# A minibinder against a Moraxella bovoculi tetratricopeptide repeat protein

The binder covered a mostly helical surface near the N-terminus of the target, a tetratricopeptide repeat protein from Moraxella bovoculi. Alanines lay among larger hydrophobic side chains there, with acidic residues along one edge.

Target sequence: MILEHSLIAPSPSLSLTSSAMASEAEFAQALSYANNQNHGQAFELFNKLAEQGDAAAQNELGYMYVNGQGVRQDYGQAVSWYRKAAEQGLADAQINLGYMYDNGQGVRQDYRQAMAWYQKAHAQGNAKAAHNIGVHYGNGWGVRQNKSTAKEWYGRACDLGDQKGCDKYRELNQQGY

Starting binder, 67 residues: MDEALEIAITIAILVSESPPSKDELKYLISELKKLKKKVKSSRIKEAIKRVIKAIERELKENFGENQ

Predicted structure:
Amino acid sequence: MILEHSLIAPSPSLSLTSSAMASEAEFAQALSYANNQNHGQAFELFNKLAEQGDAAAQNELGYMYVNGQGVRQDYGQAVSWYRKAAEQGLADAQINLGYMYDNGQGVRQDYRQAMAWYQKAHAQGNAKAAHNIGVHYGNGWGVRQNKSTAKEWYGRACDLGDQKGCDKYRELNQQGY
Amino acid sequence: MDEALEIAITIAILVSESPPSKDELKYLISELKKLKKKVKSSRIKEAIKRVIKAIERELKENFGENQ
């Protein structure tokens, strides 16, 4: 690796034991553990980072609670961690929290709450959020069913890079909406 | 084990424990950006992006550079 040959040994006065860089190493290591199905070790690191306020780690922890990975499945805990990340503005967590409301997992089912969270994620340019809003209009979940409006939302998801949104837009367009 | 994650972990640890020169930090950012471009997984891309941003902050805080 070129990096080993290009680096100069640090001076003691410039030793960067920065917690920010260490936290990034821990986050990447937690992902590595998760990808290798070392869920206990992944949970330990994500829990540490989540307790420190890391929104992405809070989102990953929520996912682990949903799936019982490294911890006993607990939808209530999942909602709690997703909400913390969502309130910090993490779009992926806002979508995941919306999904929990759509399915009544760890919270009472509430399509309007789900829509509210999806709208916040969409305001950040998230294609999945636009797609999920389209699903709500397509099925009349918490809104009056309107397939022309659903098509518009799928079109927005498509424009943001969601291929499934492109496919749904095309399907509805071909059906005359 | 994804090789891209191991490279990103190694770089993050190295910068944390043995801060490289200004030019070496810029080189590492460039290499991480190339690495991120080759990775398909969005989760791994995000981890690499976080390391890049952390190095950019180190560059700014320690050398006054904006990246």
């Amino acid at each position: 690796m070129i990096l080993e040959h290009s680096l100069i040994a640090p001076s003691p006065s410039l030793s960067l034991t920065s917690s920010a860089m260490a936290s990034e190493a821990e986050f990447a290591q937690a992902l590595s553990y998760a990808n290798n199905q070392n869920h206990g070790q992944a949970f330990e690191l994500f829990n540490k980072l989540a307790e420190q306020g890391d929104a992405a780690a809070q989102n990953e922890l929520g996912y682990m609670y949903v799936n019982g990975q490294g911890v006993r499945q607990d939808y209530g805990q999942a909602v709690s961690w997703y909400r913390k990340a969502a309130e910090q503005g993490l779009a992926d967590a806002q979508i995941n929290l919306g999904y929990m409301y759509d399915n009544g997992q760890g919270v009472r089912q509430d399509y309007r709450q789900a829509m509210a969270w999806y709208q916040k994620a969409h305001a950040q340019g998230n294609a999945k959020a636009a797609h999920n809003i389209g699903v709500h209009y397509g099925n009349g979940w918490g809104v009056r069913q309107n397939k022309s409006t659903a098509k518009e939302w799928y079109g927005r998801a498509c424009d943001l890079g969601d291929q499934k949104g492109c496919d749904k837009y095309r399907e509805l367009n071909q059906q005359g909406y | 084990m994804d090789e891209a994650l191991e490279i990103a972990i190694t770089i993050a640890i190295l910068v944390s424990e043995s801060p490289p020169s200004k030019d070496e930090l810029k080189y590492l950012i460039s290499e991480l950006k190339k690495l991120k471009k080759k990775v398909k997984s969005s989760r791994i891309k995000e981890a690499i992006k976080r390391v890049i941003k952390a190095i950019e902050r180190e560059l700014k805080e320690n050398f006054g550079e904006n990246q």

All structures and outcomes described here are predictions from a structural model, and none was verified by measurement.

On binder helix 1, Leu5 lay against target Ala28, Leu31 and Ser32, Ile9 against target Ala28 and Gln29, and Val15 and Ser16 against target Met21. From helix 3, Ala54, Ile55 and Glu58 met the same methionine, while Arg43 formed a salt bridge with target Glu60 and Arg50 with target Glu24 and Asp54. Each design added mutations to the best binder so far, called the parent sequence.

## Around target Met21 and the stretch preceding it

With Val51Leu and Ile55Trp in helix 3, the predicted interface was worse than that of the parent sequence. Leu51 pressed against target Glu24, which valine had only grazed, and Trp55 stayed on target Met21. The binder shifted, bringing its Ser16 onto target Ala22 and taking its Ala54 off target Met21. The combined bulk may have been too much for this closely fitted region.

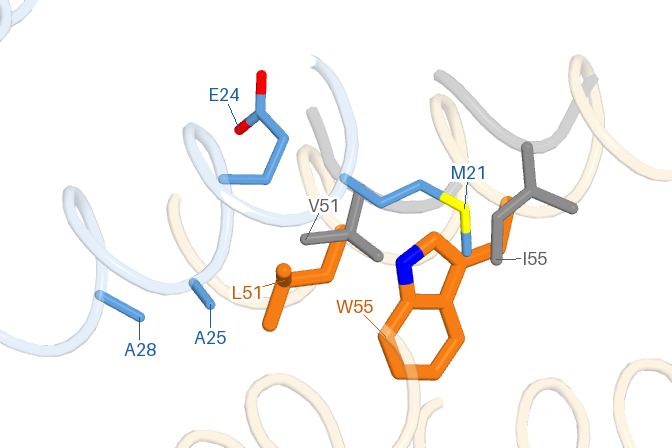
Val51Leu and Ile55Trp beside target Met21, Glu24, Ala25 and Ala28, with old side chains gray, new ones orange and target residues blue. Here and below, any dashes link polar atoms that lie close in one sampled model; the text follows the consensus of the predictions, so the two can differ.

Computationally, the binder carrying Val15Ala in helix 1 and Tyr27Lys in helix 2 bound far less favorably than the parent sequence, and it could not be placed reliably. Val15 had rested on target Met21, whereas Tyr27 had no lasting target contact. Losing the aromatic ring might have disturbed the binder's own fold, but the two effects were not separated.

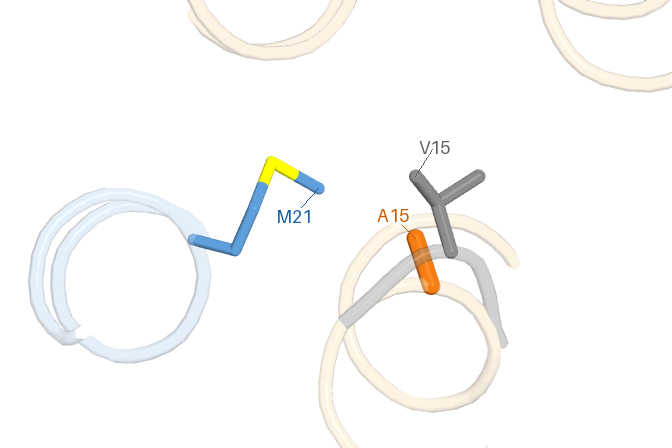
Val15Ala beside target Met21.

Glu17Asp in helix 1 and Asn62Leu in helix 3 strongly disfavored predicted binding, leaving no dependable model of the complex. The original residues had only brushed target Pro10 and Leu16, respectively. Such marginal contacts did not explain so large a loss.

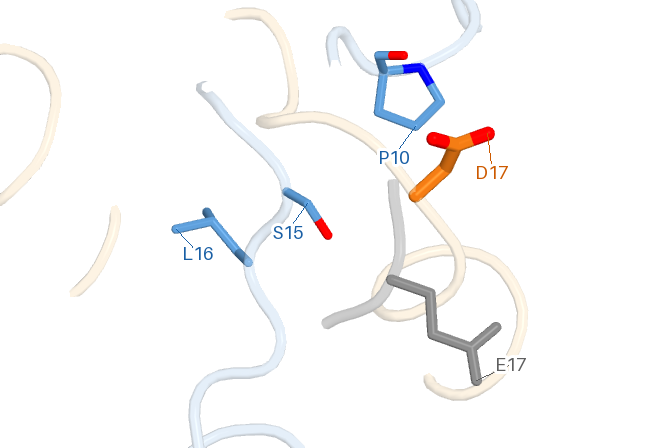
Glu17Asp, laid onto the parent sequence's pose, with target Pro10, Ser15 and Leu16.

For the design with Val15Met in helix 1 and Ser18Ile in the following loop, modelled binding was far weaker than that of the parent sequence, and its position on the target was uncertain. Methionine may have been too long for the space valine had occupied against target Met21. Binder Ser18 had no regular target partner, though a branched hydrophobic replacement could have altered the loop.

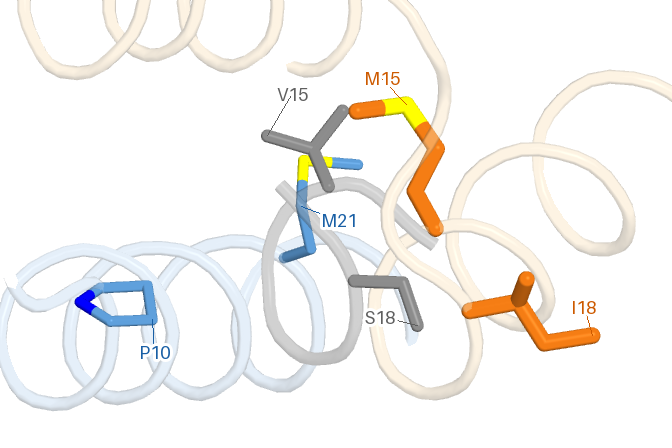
Val15Met and Ser18Ile with target Pro10 and Met21.

The predicted interface for Ile11Ala and Glu17Asn in helix 1, Pro19Ser in the loop and Glu58Phe in helix 3 was about equal to that of the parent sequence, which was retained. Ala11 gained a faint contact with target Leu3, and the light touch at position 17 moved from target Pro10 to Ser11. Ser19 lost proline's packing against target Leu14 and Leu16, while Phe58 lay on target Thr17 instead of Met21. Gains and losses may have cancelled.

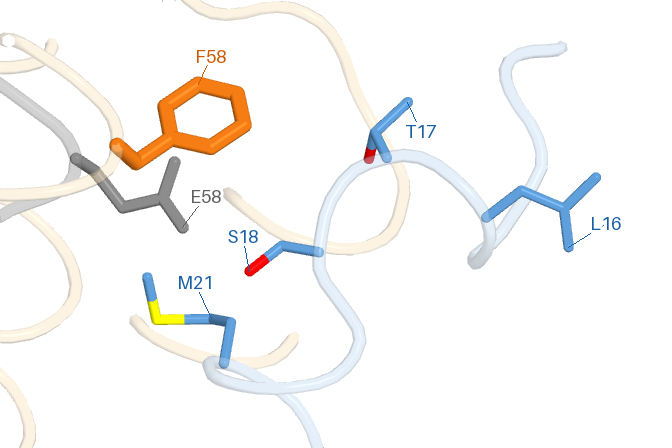
Glu58Phe with target Leu16, Thr17, Ser18 and Met21.

In the model, the binder carrying Pro20Trp in the loop and Glu58Trp in helix 3 bound less favorably than the parent sequence. Trp20 just reached target Leu14, where proline had made no consistent contact, and position 58 exchanged target Met21 for Leu14 and Thr17. The binder moved, suggesting that the large rings found hydrophobic partners at a cost to the overall fit.

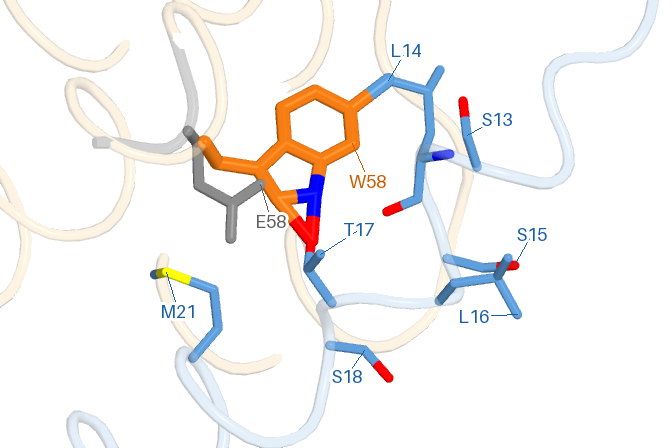
Glu58Trp with target Leu14, Thr17, Met21 and nearby residues.

Glu17Gln in helix 1 and Ile55Leu in helix 3 favored predicted binding, and this design became the parent sequence. Gln17 gave up a glancing contact with target Pro10, while Leu55 remained on target Met21. Binder Ser16 gained packing against target Ala22, and binder Glu58 left target Met21. Leucine's different branching may have fitted the methionine better without adding volume, although removing the charge at position 17 could also have helped.

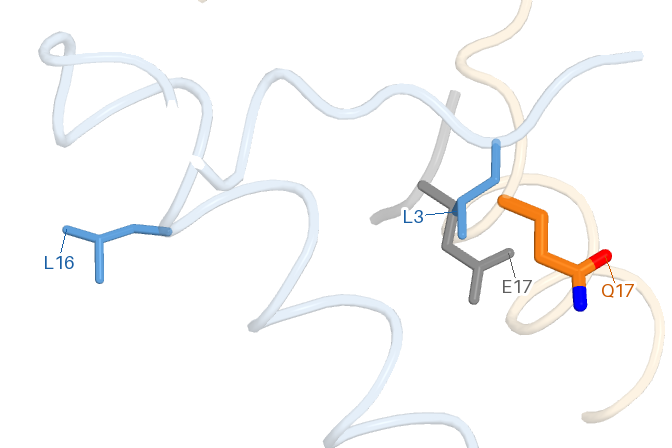
Glu17Gln with target Leu3 and Leu16.

## Helix 1 along the target helix

For the design with Leu5Glu and Gln17Arg, both in helix 1, computed binding was far weaker than that of the parent sequence, with no trustworthy bound arrangement. Leu5 had covered target Ala28, Leu31 and Ser32, while Gln17 had no stable partner. Burying a carboxylate on that largely nonpolar patch was a plausible cause, though the arginine may have contributed.

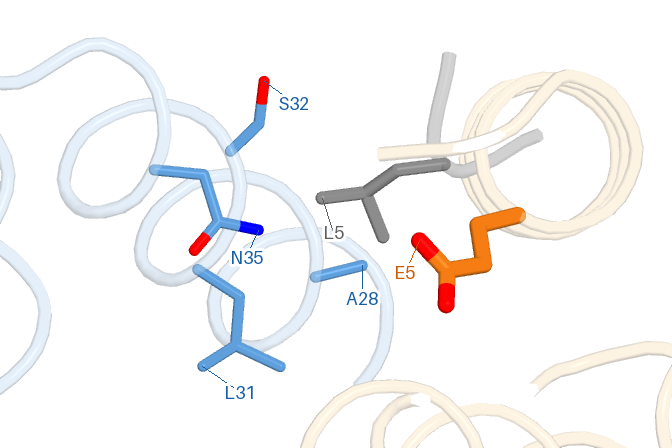
Leu5Glu with target Ala28, Leu31, Ser32 and Asn35.

The modelled interface for Gln17Leu and Leu55Tyr was far worse than that of the parent sequence, and the binder's placement became unclear. Of the replaced residues, only Leu55 had sat steadily against the target, on Met21. As with tryptophan earlier, an aromatic ring may have been too large there, but neither was tested alone.

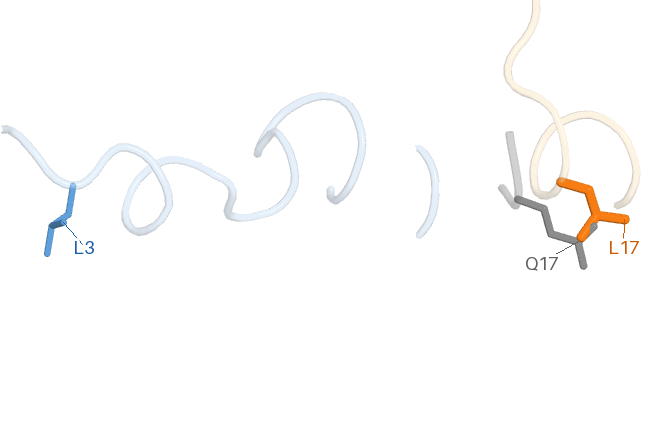
Gln17Leu with target Leu3.

Computationally, the binder carrying Glu3Pro and Val15Ala in helix 1, Ser41Asp in a loop and Glu46Leu in helix 3 bound more favorably than the parent sequence and replaced it. Ala15 kept valine's contact with target Met21, so alanine was tolerable here despite its earlier result alongside Tyr27Lys. Unlike the glutamate, Leu46 lightly touched target Phe27 and Ala56, perhaps extending the hydrophobic interface. Binder Pro19 gained packing on target Leu14. Positions 3 and 41 stayed off the target, though proline and aspartate often suit the starts of helices. No single mutation could be credited.

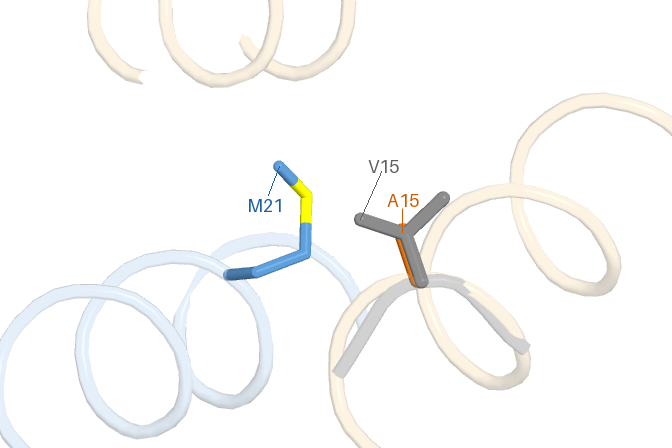
Val15Ala next to target Met21.

Ile13Thr in helix 1 and Ser42Lys in helix 3 favored predicted binding, and both were carried forward. Threonine skimmed target Ala25 as isoleucine had, and position 42 had no persistent target contact before or after. The contacts did not account for the gain.

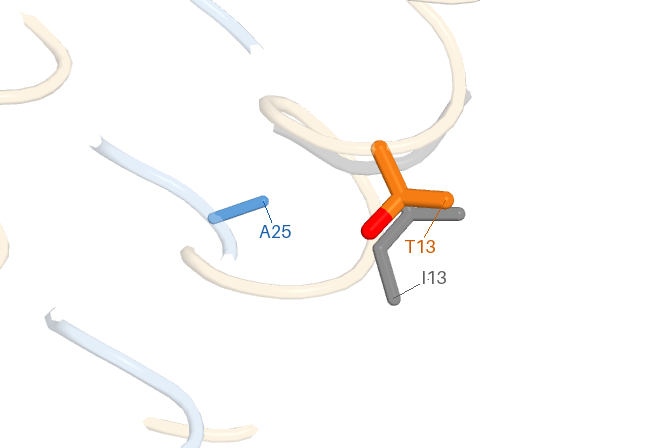
Ile13Thr beside target Ala25.

For the design with Ile7Thr and Ser16Ala in helix 1, expected binding was on par with that of the parent sequence, so neither was kept. Position 7 remained outside the interface. Ala16 preserved serine's packing on target Met21 and Ala22 and the backbone hydrogen bond to target Ser18, suggesting that the binder's serine hydroxyl was dispensable.

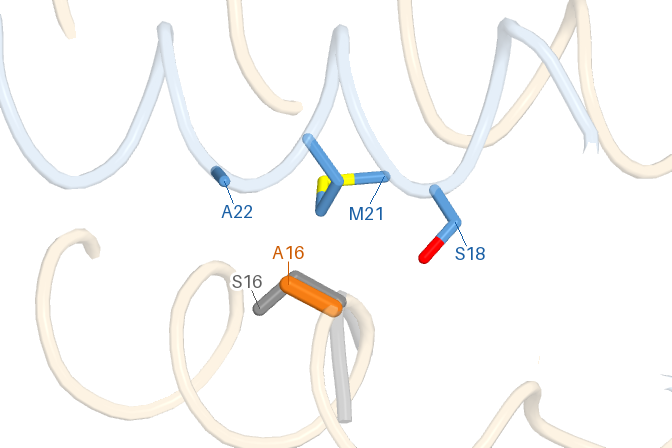
Ser16Ala with target Ser18, Met21 and Ala22.

## The acidic edge and the central alanines

The predicted interface for Arg43Leu and Glu58Ala in helix 3 roughly matched that of the parent sequence, which stayed in place. Leu43 lost the salt bridge to target Glu60 but packed against that residue and still met target Leu31. Ala58 kept the contact with target Thr17. Elsewhere, binder Ala12 traded target Met21 for Glu24, and binder Met1 lost a backbone hydrogen bond to target Asn36. This salt bridge appeared replaceable by nonpolar packing.

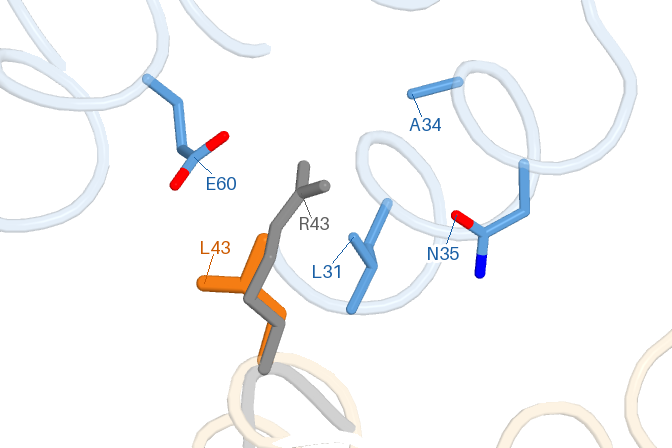
Arg43Leu with target Leu31, Ala34, Asn35 and Glu60.

In the model, the binder carrying Ser16Arg in helix 1 and Arg50Met in helix 3 bound far less favorably than the parent sequence and had no well-defined position. Arg50 had lain across target Glu24 and Phe27 and formed salt bridges with target Glu24 and Asp54, which uncharged methionine could not reproduce. Arginine at position 16 may also have crowded target Ser18, Met21 and Ala22, where serine had fitted. Either change could have been responsible.

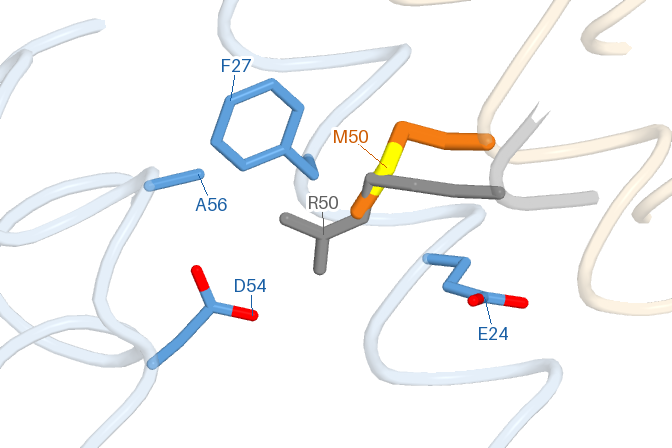
Arg50Met with target Glu24, Phe27, Asp54 and Ala56.

Ile9Arg in helix 1, together with Leu46Lys, Leu55Ala and Glu61Arg in helix 3, strongly disfavored predicted binding, and no reliable complex emerged. Ile9 had packed against target Ala28 and Gln29, Leu46 by now against target Phe27, and Leu55 against target Met21, while Glu61 had only grazed target Thr17. Charging two hydrophobic positions and shortening a third probably removed too much nonpolar contact.

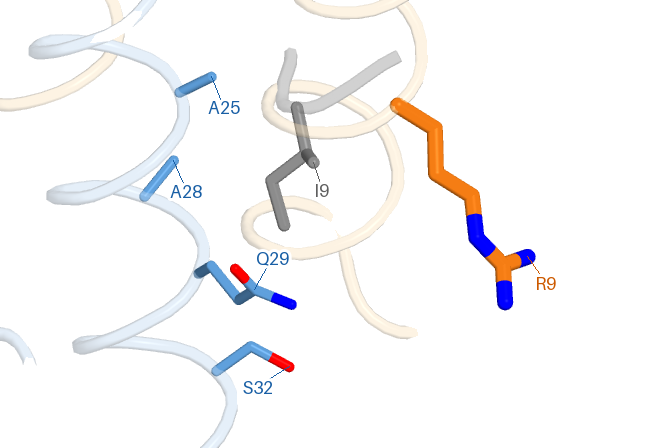
Ile9Arg with target Ala25, Ala28, Gln29 and Ser32.

For the design with Ser16Val in helix 1 and Arg43Tyr in helix 3, computed binding was far weaker than that of the parent sequence, and the bound position was unresolved. Branched valine may not have fitted against target Met21 and Ala22 as serine and alanine had. Alternatively, a rigid tyrosine ring may have suited target Leu31 and Glu60 less well than arginine or leucine.

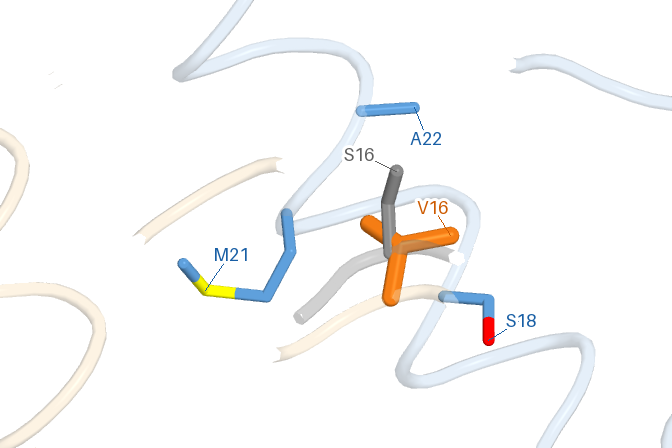
Ser16Val with target Ser18, Met21 and Ala22.

The predicted interface for Ala47Val and Ala54Arg in helix 3 was far worse than that of the parent sequence. Val47 retained alanine's contacts with target Phe27 and Ala28. Arg54 stayed on target Met21 and added packing on target Ala20 and a salt bridge to target Glu24, while binder Met1 lost its backbone hydrogen bond to target Asn36. These contacts did not explain the size of the loss, although larger side chains may have strained the close approach of the helices.

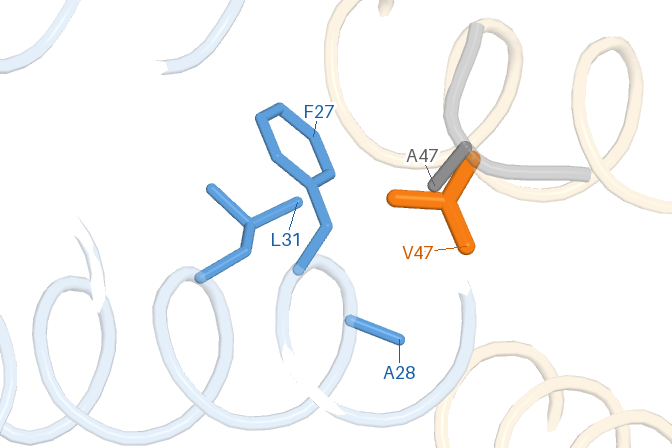
Ala47Val with target Phe27, Ala28 and Leu31.

## The whole interface

The best design was the one that added Ile13Thr and Ser42Lys to the previously retained Glu3Pro, Val15Ala, Glu17Gln, Ser41Asp, Glu46Leu and Ile55Leu. Its predicted binding was far better than that of the starting binder, and its interface was modelled with confidence.

Final sequence: MDPALEIAITIATLASQSPPSKDELKYLISELKKLKKKVKDKRIKLAIKRVIKALERELKENFGENQ

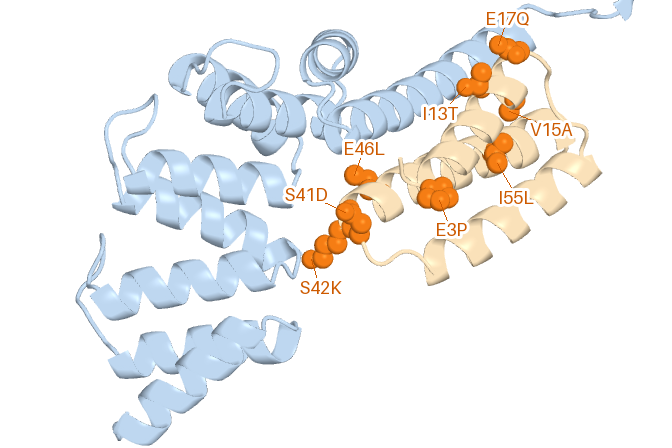
The final complex, with the target pale blue, the binder pale orange and side chains that differ from the start as orange spheres.

The predictions favored medium-sized aliphatic side chains on the target's nonpolar face: binder Leu5 and Ile9 around target Ala28, Leu46 on target Phe27, and Leu55 on target Met21. Where the helices came close, they favored small residues, with binder Ala12, Ala15, Ala54 and serine or alanine at position 16 around target Met21, and Ala47 against target Phe27 and Ala28. At the acidic edge, the favored designs kept Arg50 paired with target Glu24 and Asp54, whereas binder position 43 accepted arginine or leucine.

The predictions disfavored designs with a charge at binder position 5 or 9, aromatic rings at 55, larger side chains at 15, 16, 47 or 54, or the loss of Arg50. Because every design combined mutations, these preferences for individual positions remained inferences.